Interviewer: The target is dimethyladenosine transferase from Actinomycetota.

Target sequence: MGDDNTDTPADSSGSNGAAEAGDERVERRLRFVAAEPQAIFDLLADPSKHSLIDGSGTVVGSNADLPVRLELGTKFSMSMKMGVPYKMTNEVVEFEEPTLIAWRHLGGHIWRYRLRAVDGGTEVTEEFDWRPSRAKTLLRMTGTPKKNAKSLDATLDRLAAHFATE

Starting minibinder sequence: GEEEKKKRFKELVENFQKYILAKKPDEEEINFYFYLLDLLVLYAIDAGIPAEERKKIVAGIKERVYEVVKKEQ

Predicted complex (target, then binder):
């Protein structure tokens, strides 16, 4: 059993040792987008545009305090309303323009975009990385990672549609 | 089945309220509590908990969080 019930109803540490940094706690989807990596990166680095491509249906809008453009270490918040209203805070933790941008959610998980130039456009990989999540047990029990995998597909489809101008 | 999900939901609510009783919340932890509450509501919907019952649980947890915040000031 181990000491996996420390300070939260969900395992906040990932300290069980049974789950190494493997793919079972990373949902990943890939989509071709007919745009150059820089154009896609510019959209992702503009938090005011995130609701345009959000496939989850939970982002209700952006705060007026959003930064104009994300950089490594930038913190930004979104207003959330599903059960209760609260501010969902993110911090940019990976940033290699124009190929990589990622932010850590206040719950500890990371949303990540990898952009690889290919003939005619970009291979966009979107990841929901919940290895560092503070709420792993509750995520597991709610089936949230599988739901988020569907949201990854929806977000990638919206992203592709946004750039799909002949 | 549905009865097992409802029993599990009751356990999750109890554990969540116990977690709040740990009483070390700053502003970020308060938002984290509300994030956890959102996840719990998603589970309740899947478990077939009626909307009126979900509202009462949400209200009770919110009151509990605010009580803890007052004591820590």
């Amino acid at each position: 059993m181990g000491d996996d019930n420390t300070d939260t109803p969900a395992d906040s540490s990932g300290s069980n040792g049974a789950a190494e940094a493997g793919d079972e706690r990373v949902e990943r989807r890939l989509r071709f987008v007919a745009a150059e990596p820089q154009a896609i990166f510019d959209l992702l680095a503009d938090p005011s545009k995130h609701s345009l491509i959000d496939g989850s249906g939970t982002v209700v809008g952006s705060n007026a305090d959003l930064p104009v453009r994300l950089e490594l270490g930038t913190k930004f918040s979104m207003s959330m309303k599903m059960g209760v209203p609260y501010k969902m805070t993110n911090e940019v933790v990976e940033f290699e323009e124009p190929t990589l941008i990622a932010w850590r959610h206040l719950g500890g998980h990371i949303w990540r975009y990898r952009l690889r130039a290919v003939d005619g456009g970009t291979e966009v990989t979107e990841e929901f990385d919940w290895r560092p999540s503070r709420a792993k047990t509750l995520l597991r029990m709610t089936g949230t990672p599988k739901k988020n995998a569907k949201s990854l597909d929806a977000t990638l489809d919206r992203l592709a549609a946004h750039f799909a101008t002949e | 089945g549905e009865e097992e999900k409802k029993k599990r939901f009751k356990e999750l609510v109890e554990n969540f309220q116990k977690y709040i009783l740990a009483k070390k919340p700053d502003e970020e932890e308060i938002n984290f509590y509300f994030y956890l509450l959102d996840l719990l509501v998603l589970y309740a919907i899947d478990a077939g908990i009626p909307a009126e019952e979900r509202k009462k649980i949400v209200a009770g947890i919110k009151e509990r969080v605010y009580e803890v915040v007052k004591k820590e000031q």

Designer: Every structure and binding outcome here is a prediction, with no measurement behind it.

Interviewer: What happens with the first candidate, Y19R, F34R and L42F?

Designer: Computed binding goes down, so the starting design stays as the reference. Binder position 19 still only grazes target Arg134, and position 34 still lies against target Tyr86. The larger Phe42 keeps target Met82 and adds Thr58, while the binder's Asp46 gains a salt bridge to target Lys147. Trading aromatic rings for charged arginines may outweigh those gains, but the swaps cannot be judged separately.

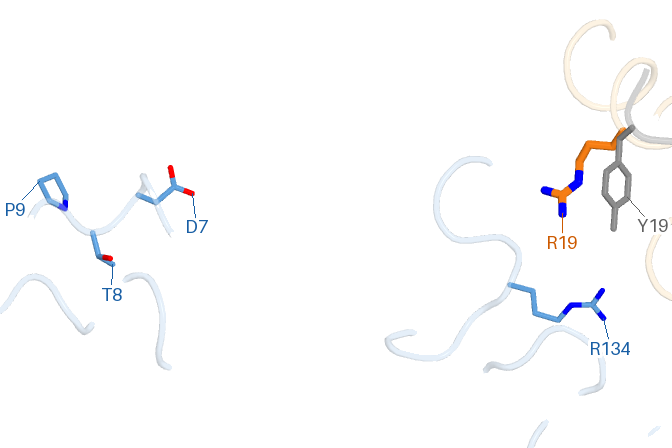
Y19R is shown near target Asp7, Thr8, Pro9 and Arg134, with the old side chain gray, the new one orange and target residues blue. Throughout, dashed lines are the polar contacts of just the one model drawn; only those that persist from model to model count as bonds in the text.

Interviewer: What about F32N, D38T and L39V, all in the binder's second helix?

Designer: Predicted affinity is about unchanged. The binder sits differently, though. Its position 32 moves from target Leu106, Gly107 and Arg134 to Met82. Position 38 gives up hydrogen bonds to target Gly83, Val84 and Tyr86 and meets Leu138, while position 39 leaves target Leu138 and Leu139 for Tyr86. This arrangement offers no advantage, and the reference stays.

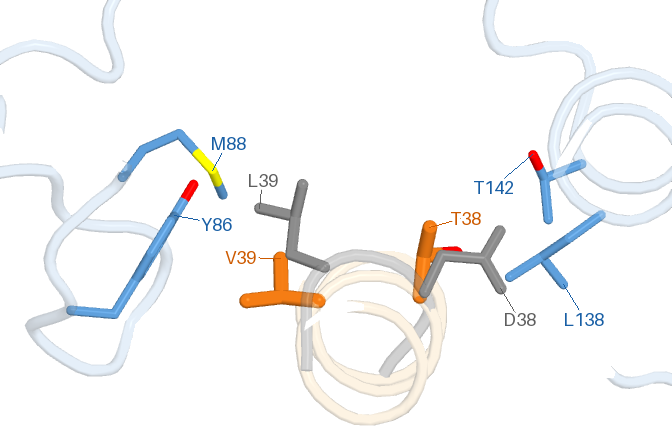
D38T and L39V appear with target Tyr86, Met88, Leu138 and Thr142, with the old binder overlaid on the new pose.

Interviewer: And F32Y, D38N and L42S, in the same helix?

Designer: Predicted affinity increases, and this becomes the reference. The binder's Tyr32 keeps the ring contacts with target Leu106, Gly107 and Arg134. Asn38 has fewer partners than the aspartate had, resting against target Val84 and hydrogen bonding to its backbone. Ser42 trades a hydrophobic contact with target Met82 for hydrogen bonds to Lys147. Binder Asn31, Tyr35 and Leu39 also reach target Lys87, His109 and Thr144, respectively. The helix may be seated better overall, though no single swap can take the credit.

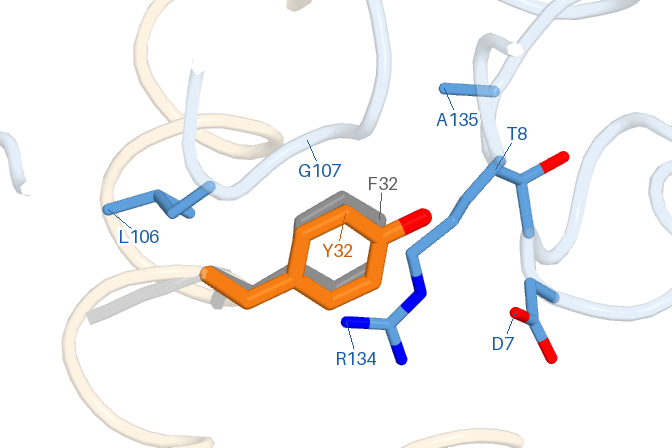
F32Y is shown among target residues including Leu106, Gly107, Arg134 and Ala135.

Interviewer: How does R8L, in the first helix, fare?

Designer: It is predicted to be harmless, with no gain, and is not kept. Arginine and leucine both rest against target Met141, which suggests that leucine can stand in for the hydrocarbon part of arginine's side chain.

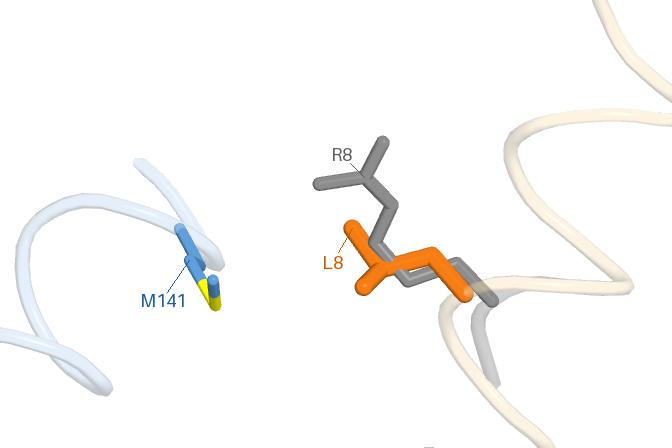
R8L is shown beside target Met141.

Interviewer: What does S42E do?

Designer: Computed binding holds level. The binder's Ser42 hydrogen bonds to target Lys147, whereas glutamate only brushes that lysine and Met82. Opposite charges nearby do not guarantee a salt bridge, and the serine's hydrogen bonds appear dispensable. The reference keeps Ser42.

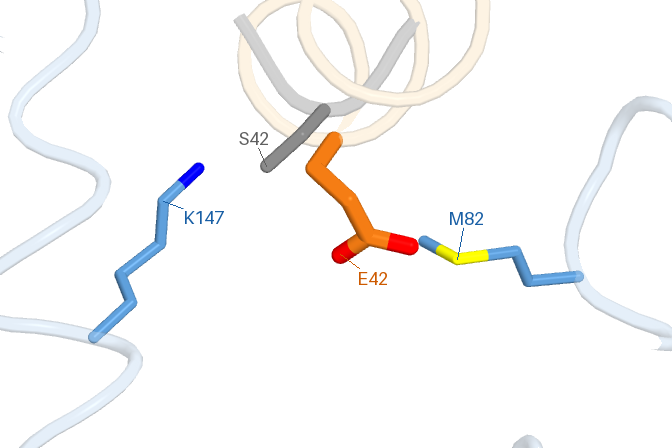
S42E appears with target Met82 and Lys147.

Interviewer: Suppose the candidate carries N15K, N38L and K62M.

Designer: Predicted affinity decreases sharply, and the swaps are dropped. In the reference, binder Asn38 and Lys62, from the third helix, both touch target Val84, while Asn15 has no lasting partner. The candidate cannot be placed reliably on the target. Leucine's side chain cannot hydrogen bond to the target backbone as asparagine's can, but there are no dependable new contacts to identify the cause.

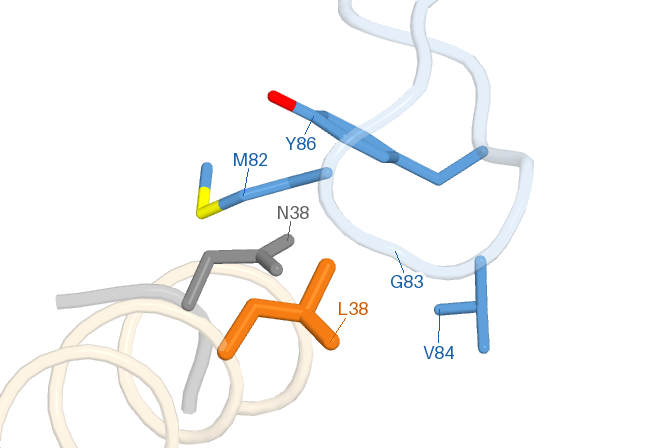
N38L is shown with target Met82, Gly83, Val84 and Tyr86.

Interviewer: And N38M alone?

Designer: That swap is predicted to be harmless, though it is not adopted. Methionine gives up the hydrogen bond to the backbone of target Val84 and lies against Met82 and Tyr86 instead. Hydrophobic contact seems able to compensate, so losing that bond is unlikely to explain the previous candidate by itself.

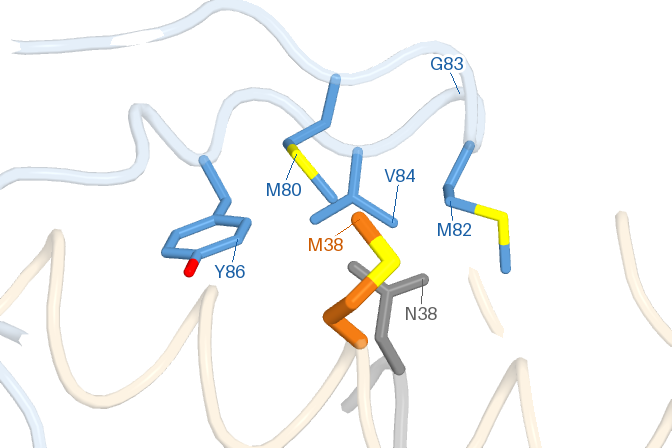
N38M appears among target Met80, Met82, Gly83, Val84 and Tyr86.

Interviewer: What comes of E27K?

Designer: Computed binding goes up, and Lys27 joins the reference. Neither side chain at this position, near the start of the binder's second helix, touches the target consistently, so contacts do not explain the gain. Reversing the charge could alter longer-range electrostatics, but that is conjecture.

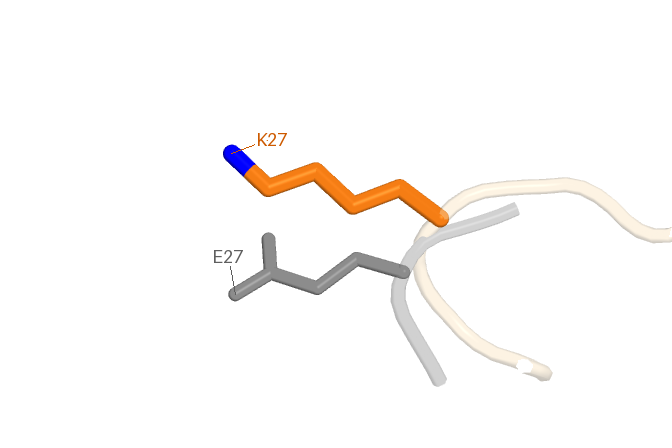
E27K is shown with no target residue close enough to draw.

Interviewer: How about E11D, Y19F and E29Y?

Designer: Together they are predicted to be harmful, and the reference stands. The binder's Glu29 forms a salt bridge with target Arg134, which Tyr29 merely skims. Phe19 gains contact with target Asp7, Thr8 and Pro9, and position 11 stays out of the interface. Binder Arg8 also loses a hydrogen bond to the backbone of target Met141. The missing salt bridge is a plausible cause, but it is not isolated.

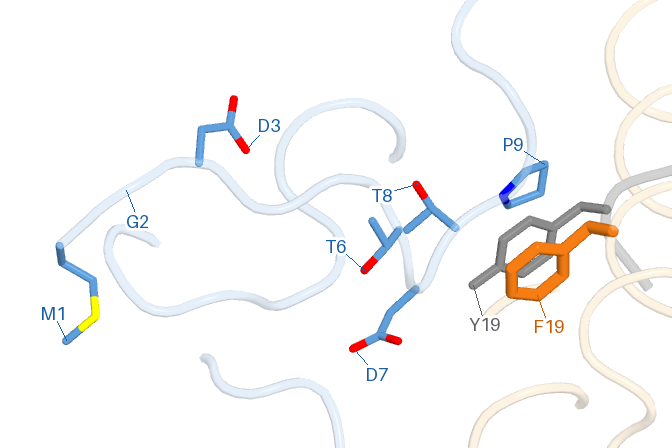
Y19F is shown near target residues including Asp7, Thr8 and Pro9.

Interviewer: What is the effect of D46E?

Designer: Predicted affinity stays about the same. Both acids, at the end of the binder's second helix, form a salt bridge with target Lys147, and the longer glutamate also leans against it. Either length seems to serve, and Asp46 remains.

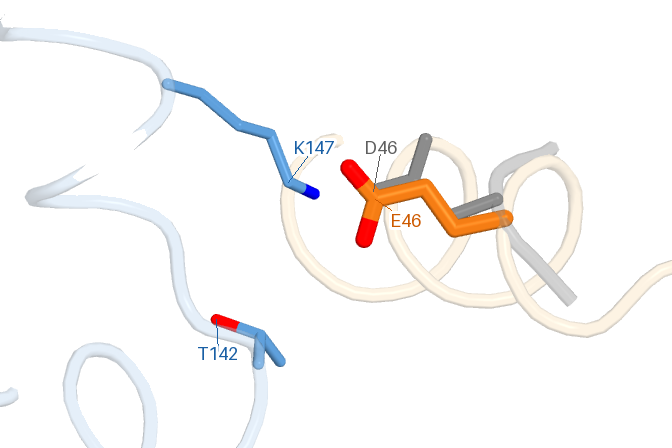
D46E appears with target Thr142 and Lys147.

Interviewer: And Y43E?

Designer: Computed binding goes down, so Tyr43 stays. Glutamate preserves the contact with target Thr142 and adds a salt bridge to Lys147, but binder Arg8 loses both its hydrogen bond and its packing with target Met141. Since binder Asp46 already pairs with that lysine, another acid may add too little to repay the loss of the ring.

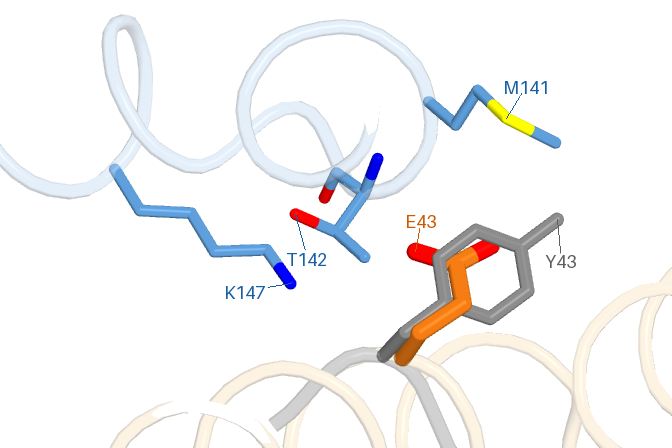
Y43E is shown beside target Met141, Thr142 and Lys147.

Interviewer: Where do L12M, F34V and L36F lead?

Designer: They are predicted to be very harmful and are not kept. In the reference, binder Leu12 touches target Met141, Phe34 touches target Val84 and Tyr86, and Leu36 touches target Leu138. After the swaps, no trustworthy bound arrangement emerges. Reshaping these hydrophobic side chains together may spoil the fit or the binder's own fold, with no way to single one out.

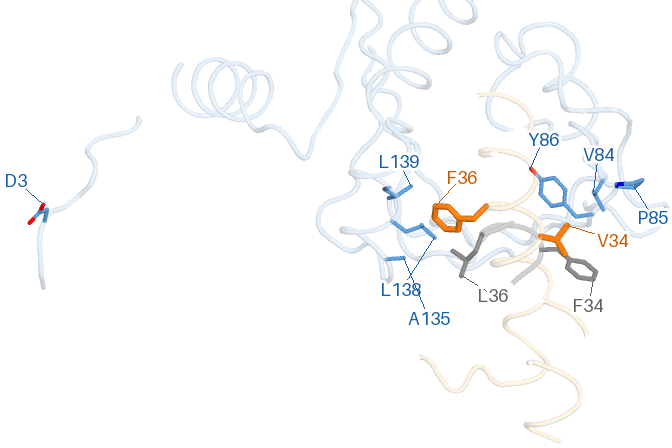
L36F and F34V appear with target residues including Val84, Tyr86, Leu138 and Leu139.

Interviewer: What about F16I, Y19V and Y43H?

Designer: Predicted affinity decreases, leaving the reference as it is. The binder's Ile16 newly reaches target Leu138, position 19 still has no regular partner, and His43 keeps the tyrosine's contact with target Thr142. Meanwhile, binder Leu39 loses target Leu138, and binder Asn31 loses target Tyr86. Shrinking these aromatic residues may change how the helices present the interface.

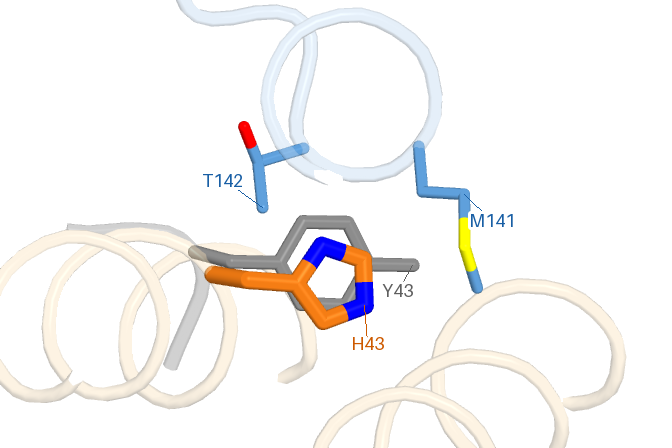
Y43H is shown with target Met141 and Thr142.

Interviewer: How does a candidate with R8E and Y32F compare?

Designer: Its computed binding goes down, and it is set aside. Binder Arg8 lies against target Met141 and hydrogen bonds to its backbone, while Glu8 does neither. Phe32 retains the tyrosine's contacts with target Leu106, Gly107 and Arg134. That points toward position 8, an inference consistent with the tolerated leucine, which keeps its contact with the methionine.

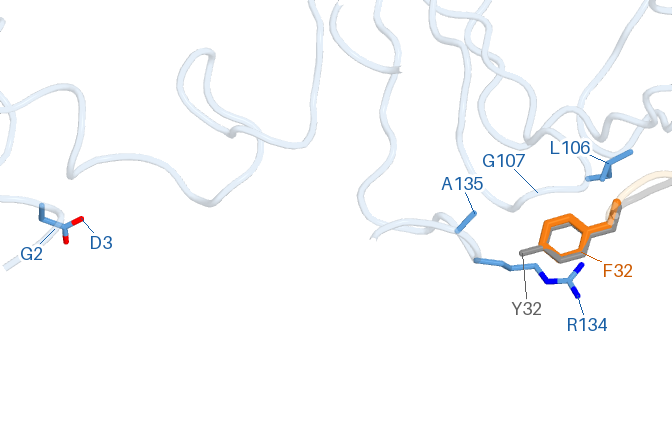
Y32F appears among target residues including Leu106, Gly107 and Arg134.

Interviewer: And L12I, Y35F and L39Y?

Designer: This set is predicted to be harmful and is not carried forward. Binder Ile12 adds target Thr142 to Met141. Phe35 keeps target Tyr86 and His105 but exchanges His109 for Leu106 and Gly107, and Tyr39 retains target Leu138, Leu139 and Thr144. Elsewhere, binder Glu29 loses its salt bridge to target Arg134, and binder Tyr32 loses target Gly107. Changes in the middle of the interface may be unsettling its edge.

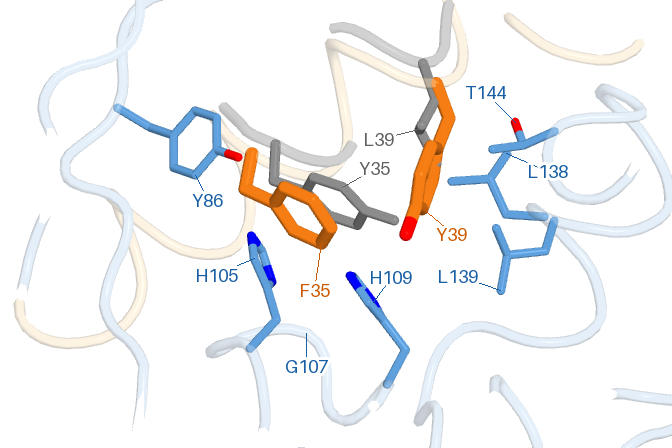
Y35F and L39Y are shown with target residues including Tyr86, His105, His109, Leu138 and Leu139.

Interviewer: What happens with N31H, Y32F and V41A?

Designer: Computed binding hardly moves, and the reference is retained. Like the asparagine, binder His31 touches target Tyr86 and Lys87 and hydrogen bonds to the lysine's backbone. Phe32 keeps the same target neighbors, and position 41 has none in either form. This suggests the hydroxyl of binder Tyr32 is optional, and adds to the suspicion about R8E.

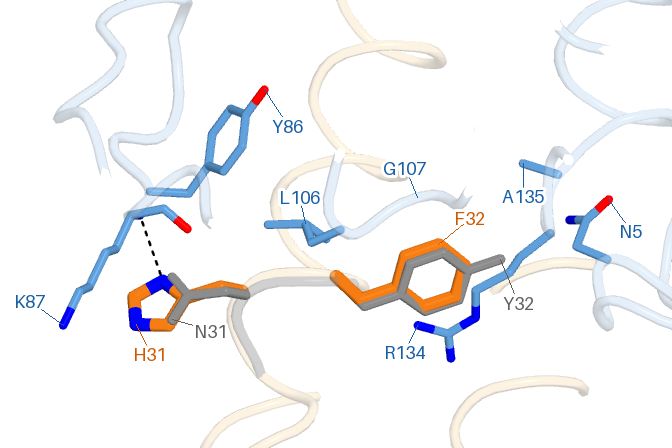
Y32F and N31H appear with target residues including Tyr86, Lys87, Leu106 and Arg134.

Interviewer: What does Y32E do?

Designer: Predicted affinity decreases steeply, so Tyr32 stays. Glutamate still touches target Leu106 and forms a salt bridge with Arg134, but the ring's packing against Gly107 and Arg134 is gone. Binder Glu29 also loses its own bridge to that arginine, so one ion pair simply replaces another. With phenylalanine tolerated, this site appears to need a broad aromatic surface.

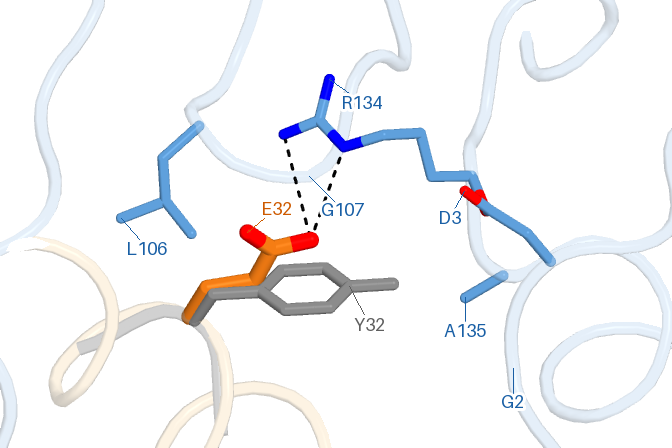
Y32E is shown near target residues including Leu106, Gly107, Arg134 and Ala135.

Interviewer: How do F16S and Y19E fare?

Designer: They are predicted to be harmful, and neither is kept. Neither original ring has a steady hold on the target. Binder Ser16 only grazes target Leu138, and Glu19 finds no partner. Yet the binder shifts, and its Asn31 loses target Tyr86. These first-helix rings may support the binding helix indirectly, in a way polar replacements cannot.

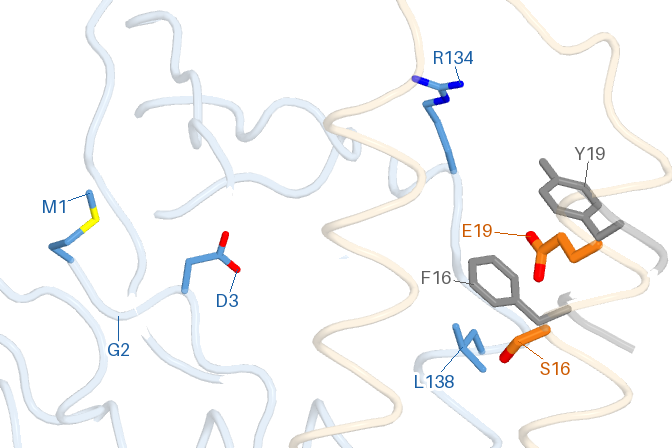
Y19E and F16S appear with target Met1, Gly2, Asp3, Arg134 and Leu138.

Interviewer: And G60E with E72N?

Designer: The pair is predicted to be helpful and becomes the reference. Both positions lie in the binder's third helix, without stable target contacts before or after, and binder Arg8 even loses its packing against target Met141. The contacts therefore offer no explanation. Glutamate favors a helix more than glycine does, which might steady the fold, but neither swap is assessed alone.

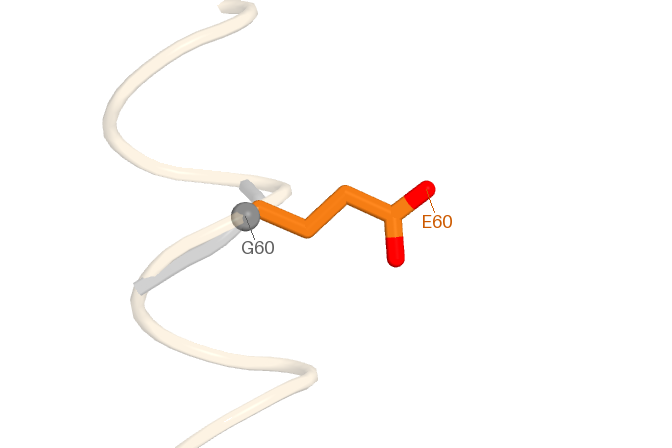
G60E is shown with no target residue near enough to include.

Interviewer: Which design is best overall?

Designer: The one carrying E27K, F32Y, D38N, L42S, G60E and E72N. Its computed binding is far above that of the starting design, and its interface is predicted with confidence.

Final sequence: GEEEKKKRFKELVENFQKYILAKKPDKEEINYYFYLLNLLVSYAIDAGIPAEERKKIVAEIKERVYEVVKKNQ

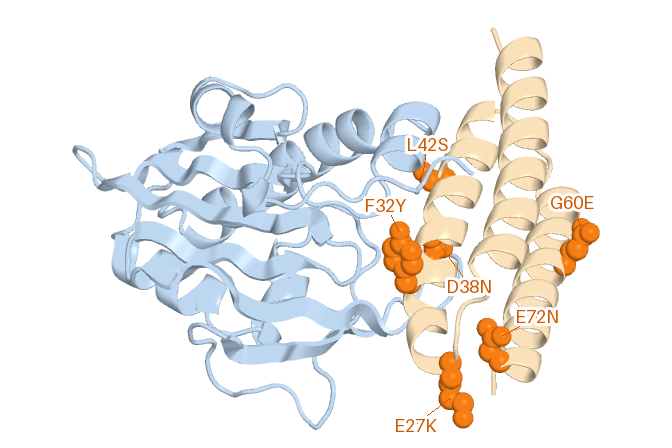
The whole final complex shows the target in pale blue and the binder in pale orange, with side chains that differ from the start as orange spheres.

Interviewer: What does this target want from a binder?

Designer: The predictions favor an interface carried by the binder's second helix, with aromatic and hydrophobic residues at its center. The clearest preference is a ring at position 32, tyrosine or phenylalanine, against target Leu106, Gly107 and Arg134. Binder Tyr35 meets target Tyr86, His105 and His109, while binder Leu36 and Leu39 cover the patch around target Leu138. Binder Phe34, Leu37, Val58 and Lys62 gather around target Val84, though their individual importance is not established. Position 38 accepts either asparagine for a backbone hydrogen bond or methionine for hydrophobic contact.

Around that center, the favored design pairs binder Glu29 with target Arg134, and an acid at position 46 with target Lys147. Asparagine or histidine at binder position 31 reaches the backbone of target Lys87, and position 42 accepts serine or glutamate. Target Met141 is met by binder Leu12 and by arginine or leucine at position 8. Positions away from the interface also deserve attention, since predicted affinity increases with E27K and with G60E and E72N together.

The predictions argue against trading the binder's rings at 32 or 43 for glutamate, even when a salt bridge results. Less certainly, because the swaps come in groups, they also disfavor an acid at 8, removing the rings at 16 and 19, and reshaping several hydrophobic interface residues at once.